Designing a minibinder against a LuxR-type helix-turn-helix protein

The target is an HTH luxR-type domain-containing protein from Bacteroidota, possibly just one domain of it.

Target sequence: MYTGRYWVHLNMHHIPFSAPSVIVFNQRELMILNMIAEGLTNKEIGEKVFSSKRTVDSIRISMLRKSKSRNTAALIACSFRLGILT

Starting minibinder, 94 residues: PSKAEKALASAIKTLKKLIKLDPKDPNFDDLIDDVNEYALKAKEKVQEDGEYISEKLIEEFVDSIEKFFKAHPDSPRAKWSAENLFDIASEIMQ

Backbone model:
């Protein structure tokens, strides 16, 4: 189990100075993205990760905004093209 | 305070409620959802709008997540939520 100080410490020492257009998904987002690509609904994803469909939907919307995708289909297509999904 | 700081402050306030709340309380899950949405809003304002959040407020957020996690050791929901919130905190600091 990671503690909050451990997570903060690791990320403060991580330096990908990213251009504004670089898409980086965190570990939770990647988990959800993979389940979306497998065709699971927000409710099904919530059951698997001990979360609500409301929270899953919020994370999905956050990923859409981060990737500038119009919809989930575009998010998945973009993710495969960028090599985020394989 | 910026919109990012207001959102993060709202997340902290809600986490403080969750720390004291029984996980069986009917409001527990909704408050977790509220925290997630506030934290995501703060991240959005930092990453998309370039807003600033003070290091002190970020530290308070991280500390509140830790206390929330420790307050509910038998709740899988609290564990996953805390891990998700730690990820968001890390992204705000990037």
């Amino acid at each position: 189990m990671y503690t909050g100080r451990y997570w903060v410490h690791l990320n403060m020492h991580h330096i990908p100075f990213s251009a504004p257009s670089v898409i980086v998904f965190n570990q939770r987002e990647l988990m959800i993205l993979n389940m979306i690509a497998e065709g699971l609904t927000n409710k099904e994803i919530g059951e698997k990760v001990f979360s609500s469909k409301r929270t899953v939907d919020s994370i999905r919307i956050s990923m859409l905004r981060k990737s500038k995708s119009r919809n989930t289909a575009a998010l998945i297509a973009c993710s495969f093209r960028l090599g985020i999904l394989t | 305070p910026s919109k990012a700081e207001k959102a993060l402050a709202s997340a902290i306030k809600t986490l403080k409620k969750l720390i004291k709340l029984d996980p069986k309380d009917p409001n527990f899950d909704d408050l977790i959802d509220d925290v997630n949405e506030y934290a995501l809003k703060a991240k959005e304002k930092v990453q998309e709008d370039g807003e600033y959040i003070s290091e002190k407020l970020i530290e308070e957020f991280v500390d509140s997540i830790e206390k929330f996690f420790k307050a509910h050791p038998d709740s899988p929901r609290a564990k996953w939520s805390a891990e998700n919130l730690f990820d968001i905190a890390s992204e705000i600091m990037q």

The site is mostly helical, with hydrophobic I32, V49 and I59, small polar S51, S52, T55 and S58, and basic R28, R54, R65 and K66. The starting binder meets it mainly through helix 2, which runs along target R54 to K66, and helix 4, which lies against target R28 and the hydrophobic residues. None of these binders has been made or tested, so the structures and binding effects are all predictions.

1. Changing E to P at position 83 and S to D at position 90, both in helix 4, weakens predicted binding. Proline still touches target R28 but loses the salt bridge, while binder position 90 swaps glancing contacts with target V8 and N11 for one with Y6. The binder also shifts. A mid-helix proline may distort the backbone, though either mutation could be responsible.

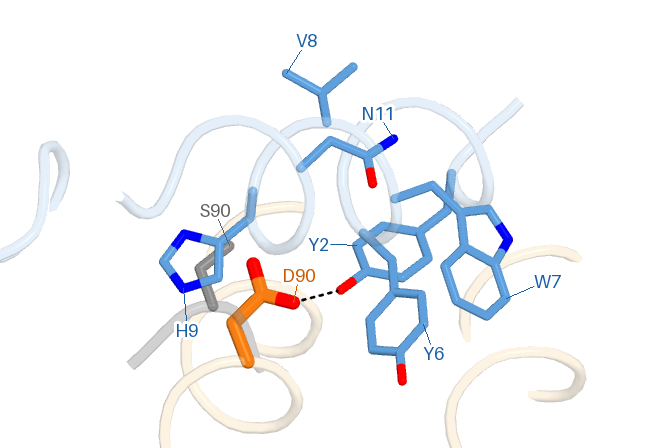
S to D at position 90, with the old side chain gray, the new one orange, and target residues including Y6, V8 and N11 blue. Here and below, any dashes link polar atoms that lie close in one sampled model; the discussion ignores those that don't recur across predictions.

2. If N to Y at position 36 is made, binding is likely to be far poorer. Both side chains rest on target T55, but elsewhere in helix 2, binder E37 and L40 lose contacts with target S58 and I59 respectively. Tyrosine may be too long to sit comfortably here.

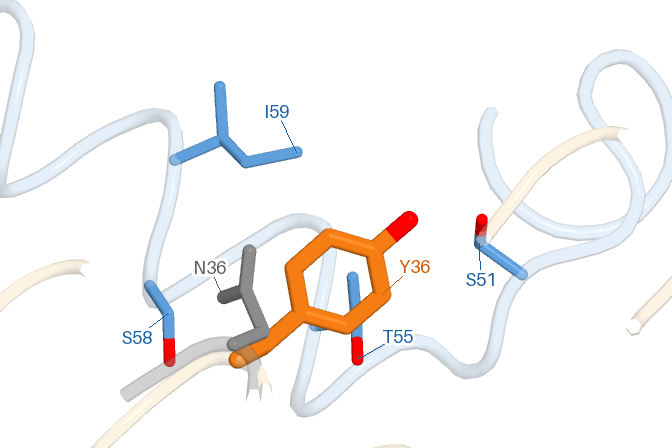
N to Y at position 36, with target S51, T55, S58 and I59.

3. Predicted binding strength for the variant with E to R at position 37 seems far lower than for the starting design. This helix 2 glutamate forms a salt bridge with target R54 and a hydrogen bond with target S58. With arginine, the binder cannot be placed reliably, plausibly because two positive charges would meet.

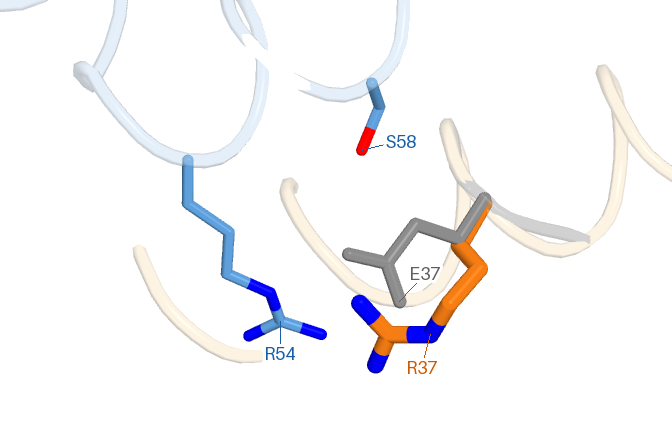
E to R at position 37, overlaid on the earlier pose, with target R54 and S58.

4. Given K to P at position 79, modelled binding rises sharply. Neither residue makes lasting contact with the target, and binder F69 and P76 come away from target M1 and F50 respectively, so the contacts do not explain the gain. Position 79 lies in the first turn of helix 4, where proline is often tolerated and might steady the backbone. This becomes the best design so far, and P79 is carried forward.

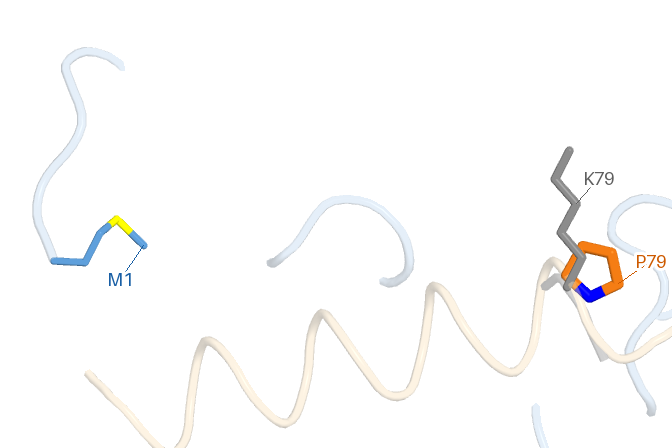
K to P at position 79, with target M1.

5. If R to Q at position 77 is engineered into this binder, the target is expected to find it a much looser partner. Arginine, at the start of helix 4, lies against target S51. Glutamine only grazes target F50, which binder P76 touches again. The reach or charge of arginine may help seat this end of the helix.

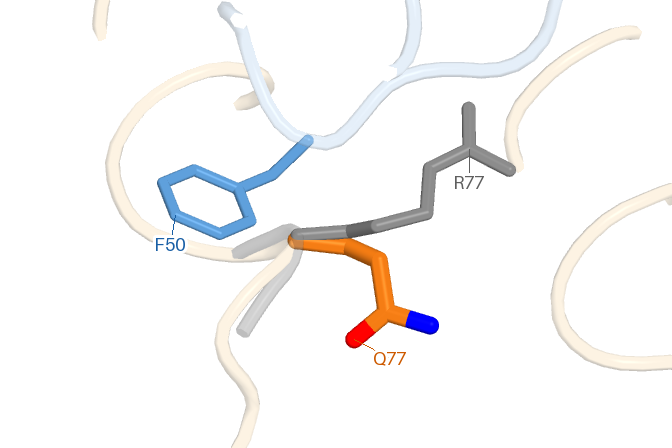
R to Q at position 77, with target F50 and the old binder overlaid on the new pose.

6. Once E to N at position 91 is in the sequence, predicted affinity is far lower. Near the end of helix 4, glutamate hydrogen-bonds to target N26 and pairs with target K66, despite the like charge of target E29 nearby. The variant has no dependable binding geometry, suggesting that a shorter, neutral side chain gives up more attraction than it relieves repulsion.

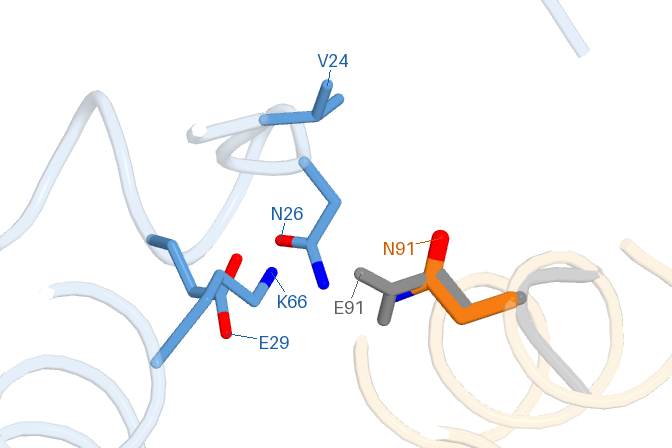
E to N at position 91, overlaid on the earlier pose, with target V24, N26, E29 and K66.

7. Changing E to L at position 37 greatly weakens predicted binding, and no convincing complex emerges. Leucine can neither pair with target R54 nor hydrogen-bond to target S58. Since a neutral replacement suffers as well as a positive one, the acid itself probably matters.

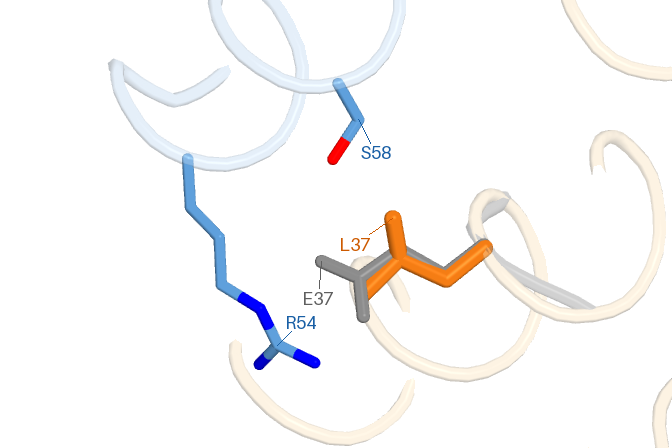
E to L at position 37, overlaid on the earlier pose, with target R54 and S58.

8. If L to V at position 40 is made, binding is likely to be much poorer. In the best design so far, this helix 2 leucine lies across target S58, I59 and S62, whereas valine only brushes S58. The binder shifts, its hydrogen bond to target S58 passes from E37 to N36, and its W80 leaves target I32. Valine's shorter reach and weaker helix preference could both contribute.

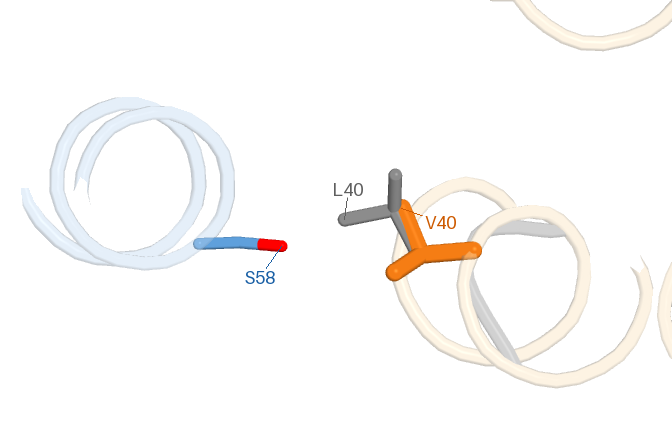
L to V at position 40, with target S58 and the old binder overlaid on the new pose.

9. For the variant with R to Y at position 77 and E to P at position 83, computed binding seems far weaker than for the best design so far. The original helix 4 residues engage target S51 and R28 respectively, while the variant's placement is too uncertain to assign contacts. Losing the arginine and interrupting the helix are both plausible causes.

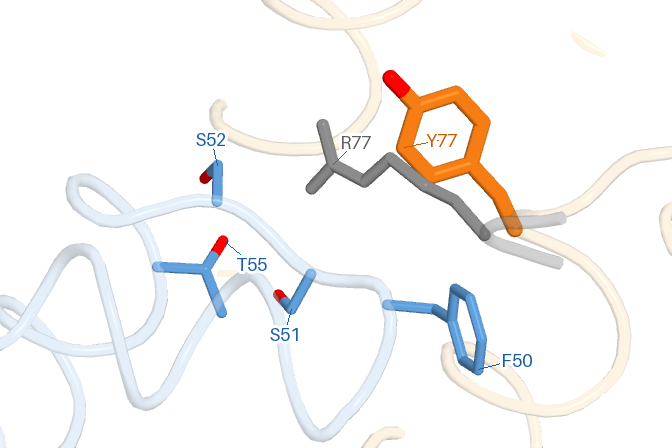
R to Y at position 77, overlaid on the earlier pose, with target F50, S51, S52 and T55.

10. Given N to T at position 36 and E to D at position 37, predicted binding drops steeply. Threonine hardly reaches target T55, where asparagine rests, although aspartate keeps the bonds to target R54 and S58. The binder moves, and its L40 loses target I59 and S62. Helix 2 may be preserving polar bonds at the expense of packing, but the two mutations cannot be separated here.

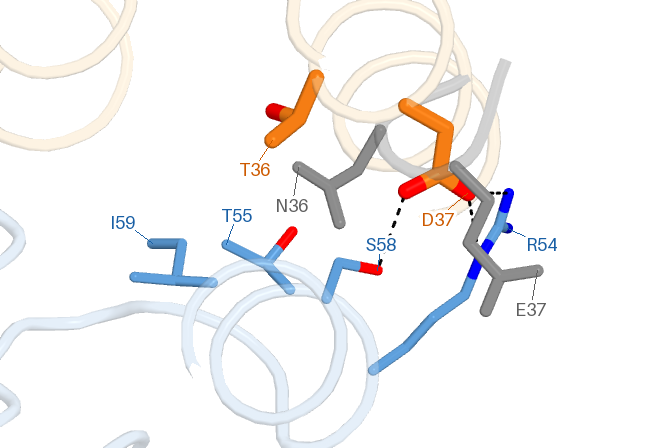
N to T at position 36 and E to D at position 37, with target R54, T55, S58 and I59.

11. With K to L at position 43 and N to L at position 84 engineered in, the target is expected to find the binder a tighter partner. In helix 2, position 43 gives up a salt bridge with target E29 but sheds a like charge near target K66, and now just skims target R65 and K66. In helix 4, L84 keeps the contact with target R28 and adds target I59, plausibly extending the hydrophobic interface. Binder N36 and Q47 gain hydrogen bonds to target T55 and R65 respectively, while binder E37 loses target S58 and binder L40 loses target I59 and S62. The credit belongs to the pair, and both leucines are carried forward.

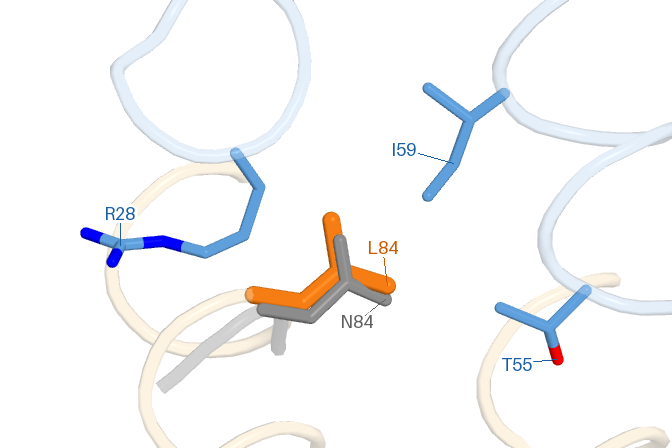
N to L at position 84, with target R28, T55 and I59.

12. Once D to E at position 33 is in the sequence, computed affinity is much lower. This helix 2 aspartate hydrogen-bonds to target S52 and T55 while leaning on target R54. Glutamate keeps S52 and R54 but misses T55, and binder W80 trades target S51 and I59 for M31. The charge is unchanged, so the extra length probably spoils the fit.

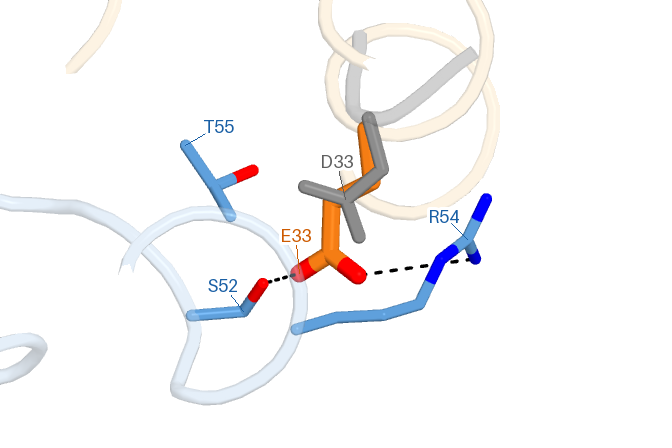
D to E at position 33, with target S52, R54 and T55.

13. Changing E to D at position 37 and Q to L at position 47 weakens predicted binding. Aspartate retains the salt bridge to target R54 and adds a hydrogen bond to target S58. Further along helix 2, leucine replaces a hydrogen bond to target R65 with packing against target K66, and the salt bridge to R65 moves from binder E48 to E44. Either the shorter acid or the lost amide could account for the decline.

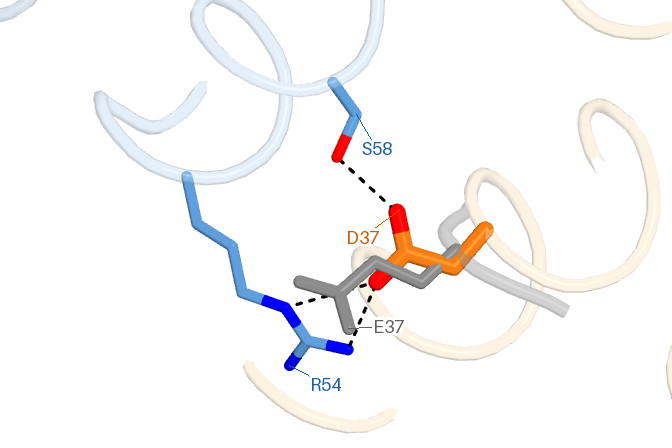
E to D at position 37, with target R54 and S58.

14. If E to L at position 83 is made, binding is likely to be comparable. Leucine still lies against target R28 without glutamate's salt bridge, so that bridge appears dispensable. This suggests that any harm from proline here comes from something else, perhaps backbone strain. The best design so far keeps E83.

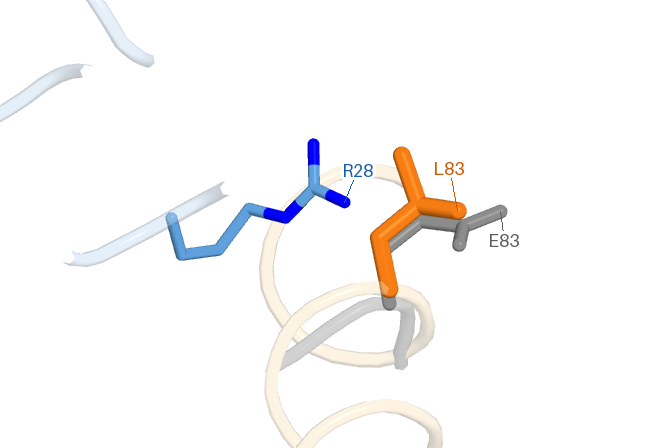
E to L at position 83, with target R28.

15. Predicted binding for the variant with W to F at position 80 seems stronger than for the best design so far. From helix 4, phenylalanine keeps tryptophan's contacts with target R28, I32, V49, S51 and I59 and adds M31. The smaller ring may settle more snugly into this largely hydrophobic patch. F80 is carried forward.

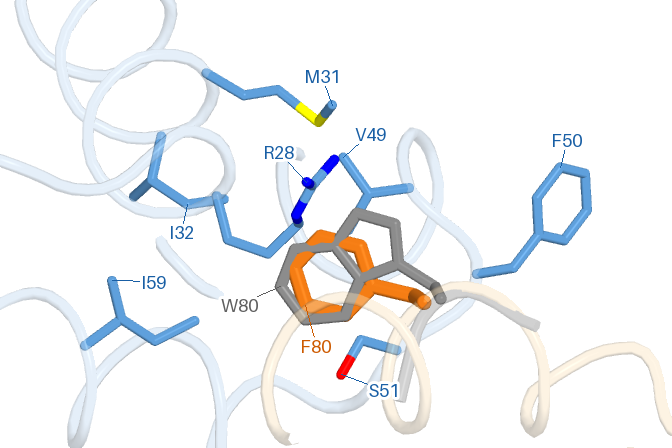
W to F at position 80, with target R28, M31, I32, V49 and I59 and the old binder overlaid on the new pose.

16. Given N to H at position 36, modelled binding stays about level. Histidine preserves the hydrogen bond to target T55 and also packs against it. Binder D30 gains a salt bridge with target R54, while binder R77 loses touch with target S52. A compact polar ring seems acceptable where tyrosine is not, but with no clear gain, N36 stays.

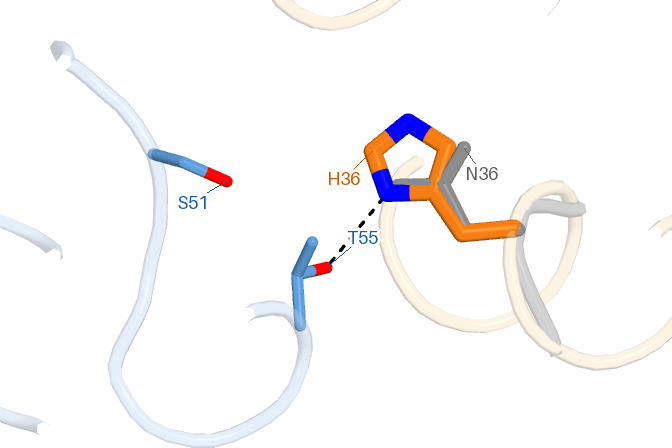
N to H at position 36, with target S51 and T55.

17. If D to Q at position 33 is introduced, the target is expected to find the binder a far looser partner. Aspartate's hydrogen bonds to target S52 and T55 give way to a complex with no reliable arrangement. Glutamine is longer, like glutamate, and also lacks a charge to complement target R54, which points to a need for the short acid.

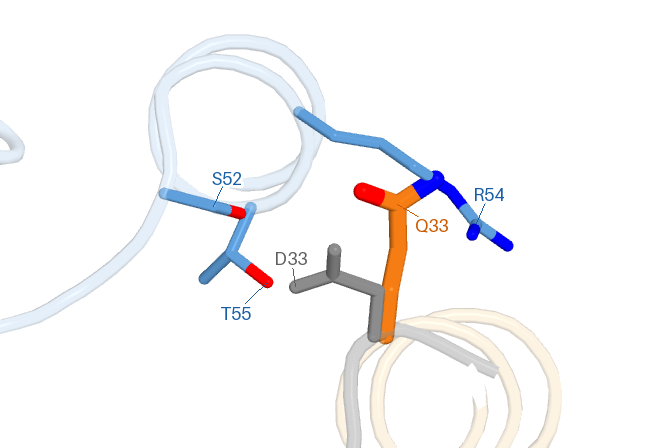
D to Q at position 33, overlaid on the earlier pose, with target S52, R54 and T55.

18. Once E to Y at position 37 and L to I at position 84 are in the sequence, predicted affinity is far lower. Tyrosine reduces the salt bridge with target R54 to a faint contact. Isoleucine still touches target R28 and I59, but binder F80 loses I59 and binder D87 loses its hydrogen bond to the R28 backbone. The other variants at position 37 make the missing acid a likely cause, though isoleucine may contribute.

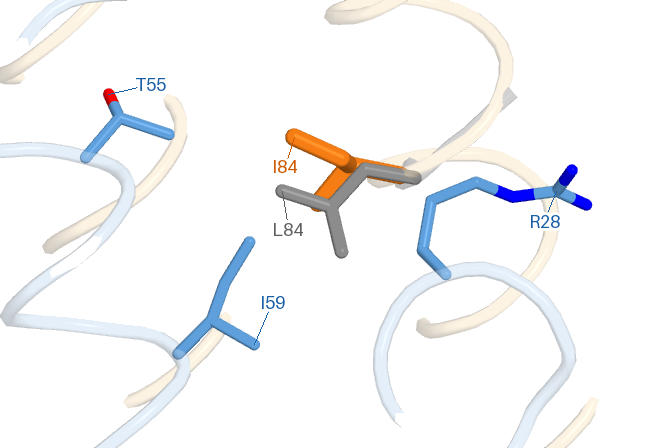
L to I at position 84, with target R28, T55 and I59.

The best design overall is variant 15, which combines K to L at position 43, K to P at position 79, W to F at position 80 and N to L at position 84. It is predicted to bind far better than the starting design, and its interface is modelled with confidence.

Final sequence: PSKAEKALASAIKTLKKLIKLDPKDPNFDDLIDDVNEYALKALEKVQEDGEYISEKLIEEFVDSIEKFFKAHPDSPRAPFSAELLFDIASEIMQ

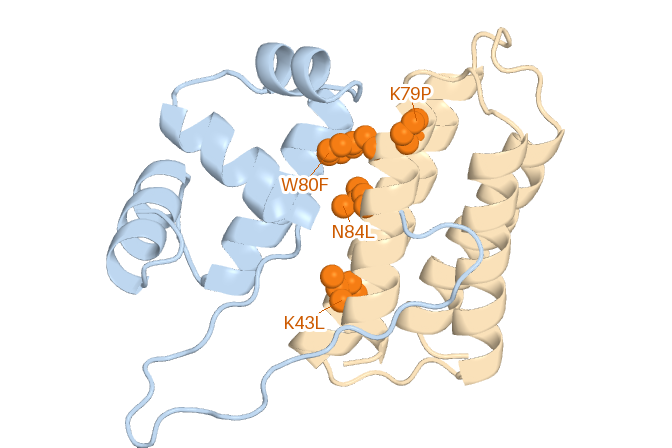
The final complex, with the target pale blue, the binder pale orange and the side chains that differ from the start as orange spheres.

The predictions favor a binder with a hydrophobic center flanked by well-placed acids. On helix 4, that means phenylalanine at position 80 against target M31, I32, V49 and I59, with leucine at 84 beside it, supported only as a pair with leucine at 43 in helix 2. They also favor arginine at 77 by target S51, glutamate at 91 by target N26 and K66, and proline at 79, which seems to act indirectly. Binder D87 pairs with target R28 but is never varied, while position 83 accepts glutamate or leucine.

On helix 2, the predictions favor aspartate at 33 for target S52 and T55, asparagine or histidine at 36 for target T55, glutamate at 37 for target R54, and leucine at 40 against target S58. They argue against removing the acids at 37 or 91, replacing the arginine at 77, lengthening the side chain at 33, putting tyrosine at 36 or valine at 40, and probably against proline in the middle of helix 4.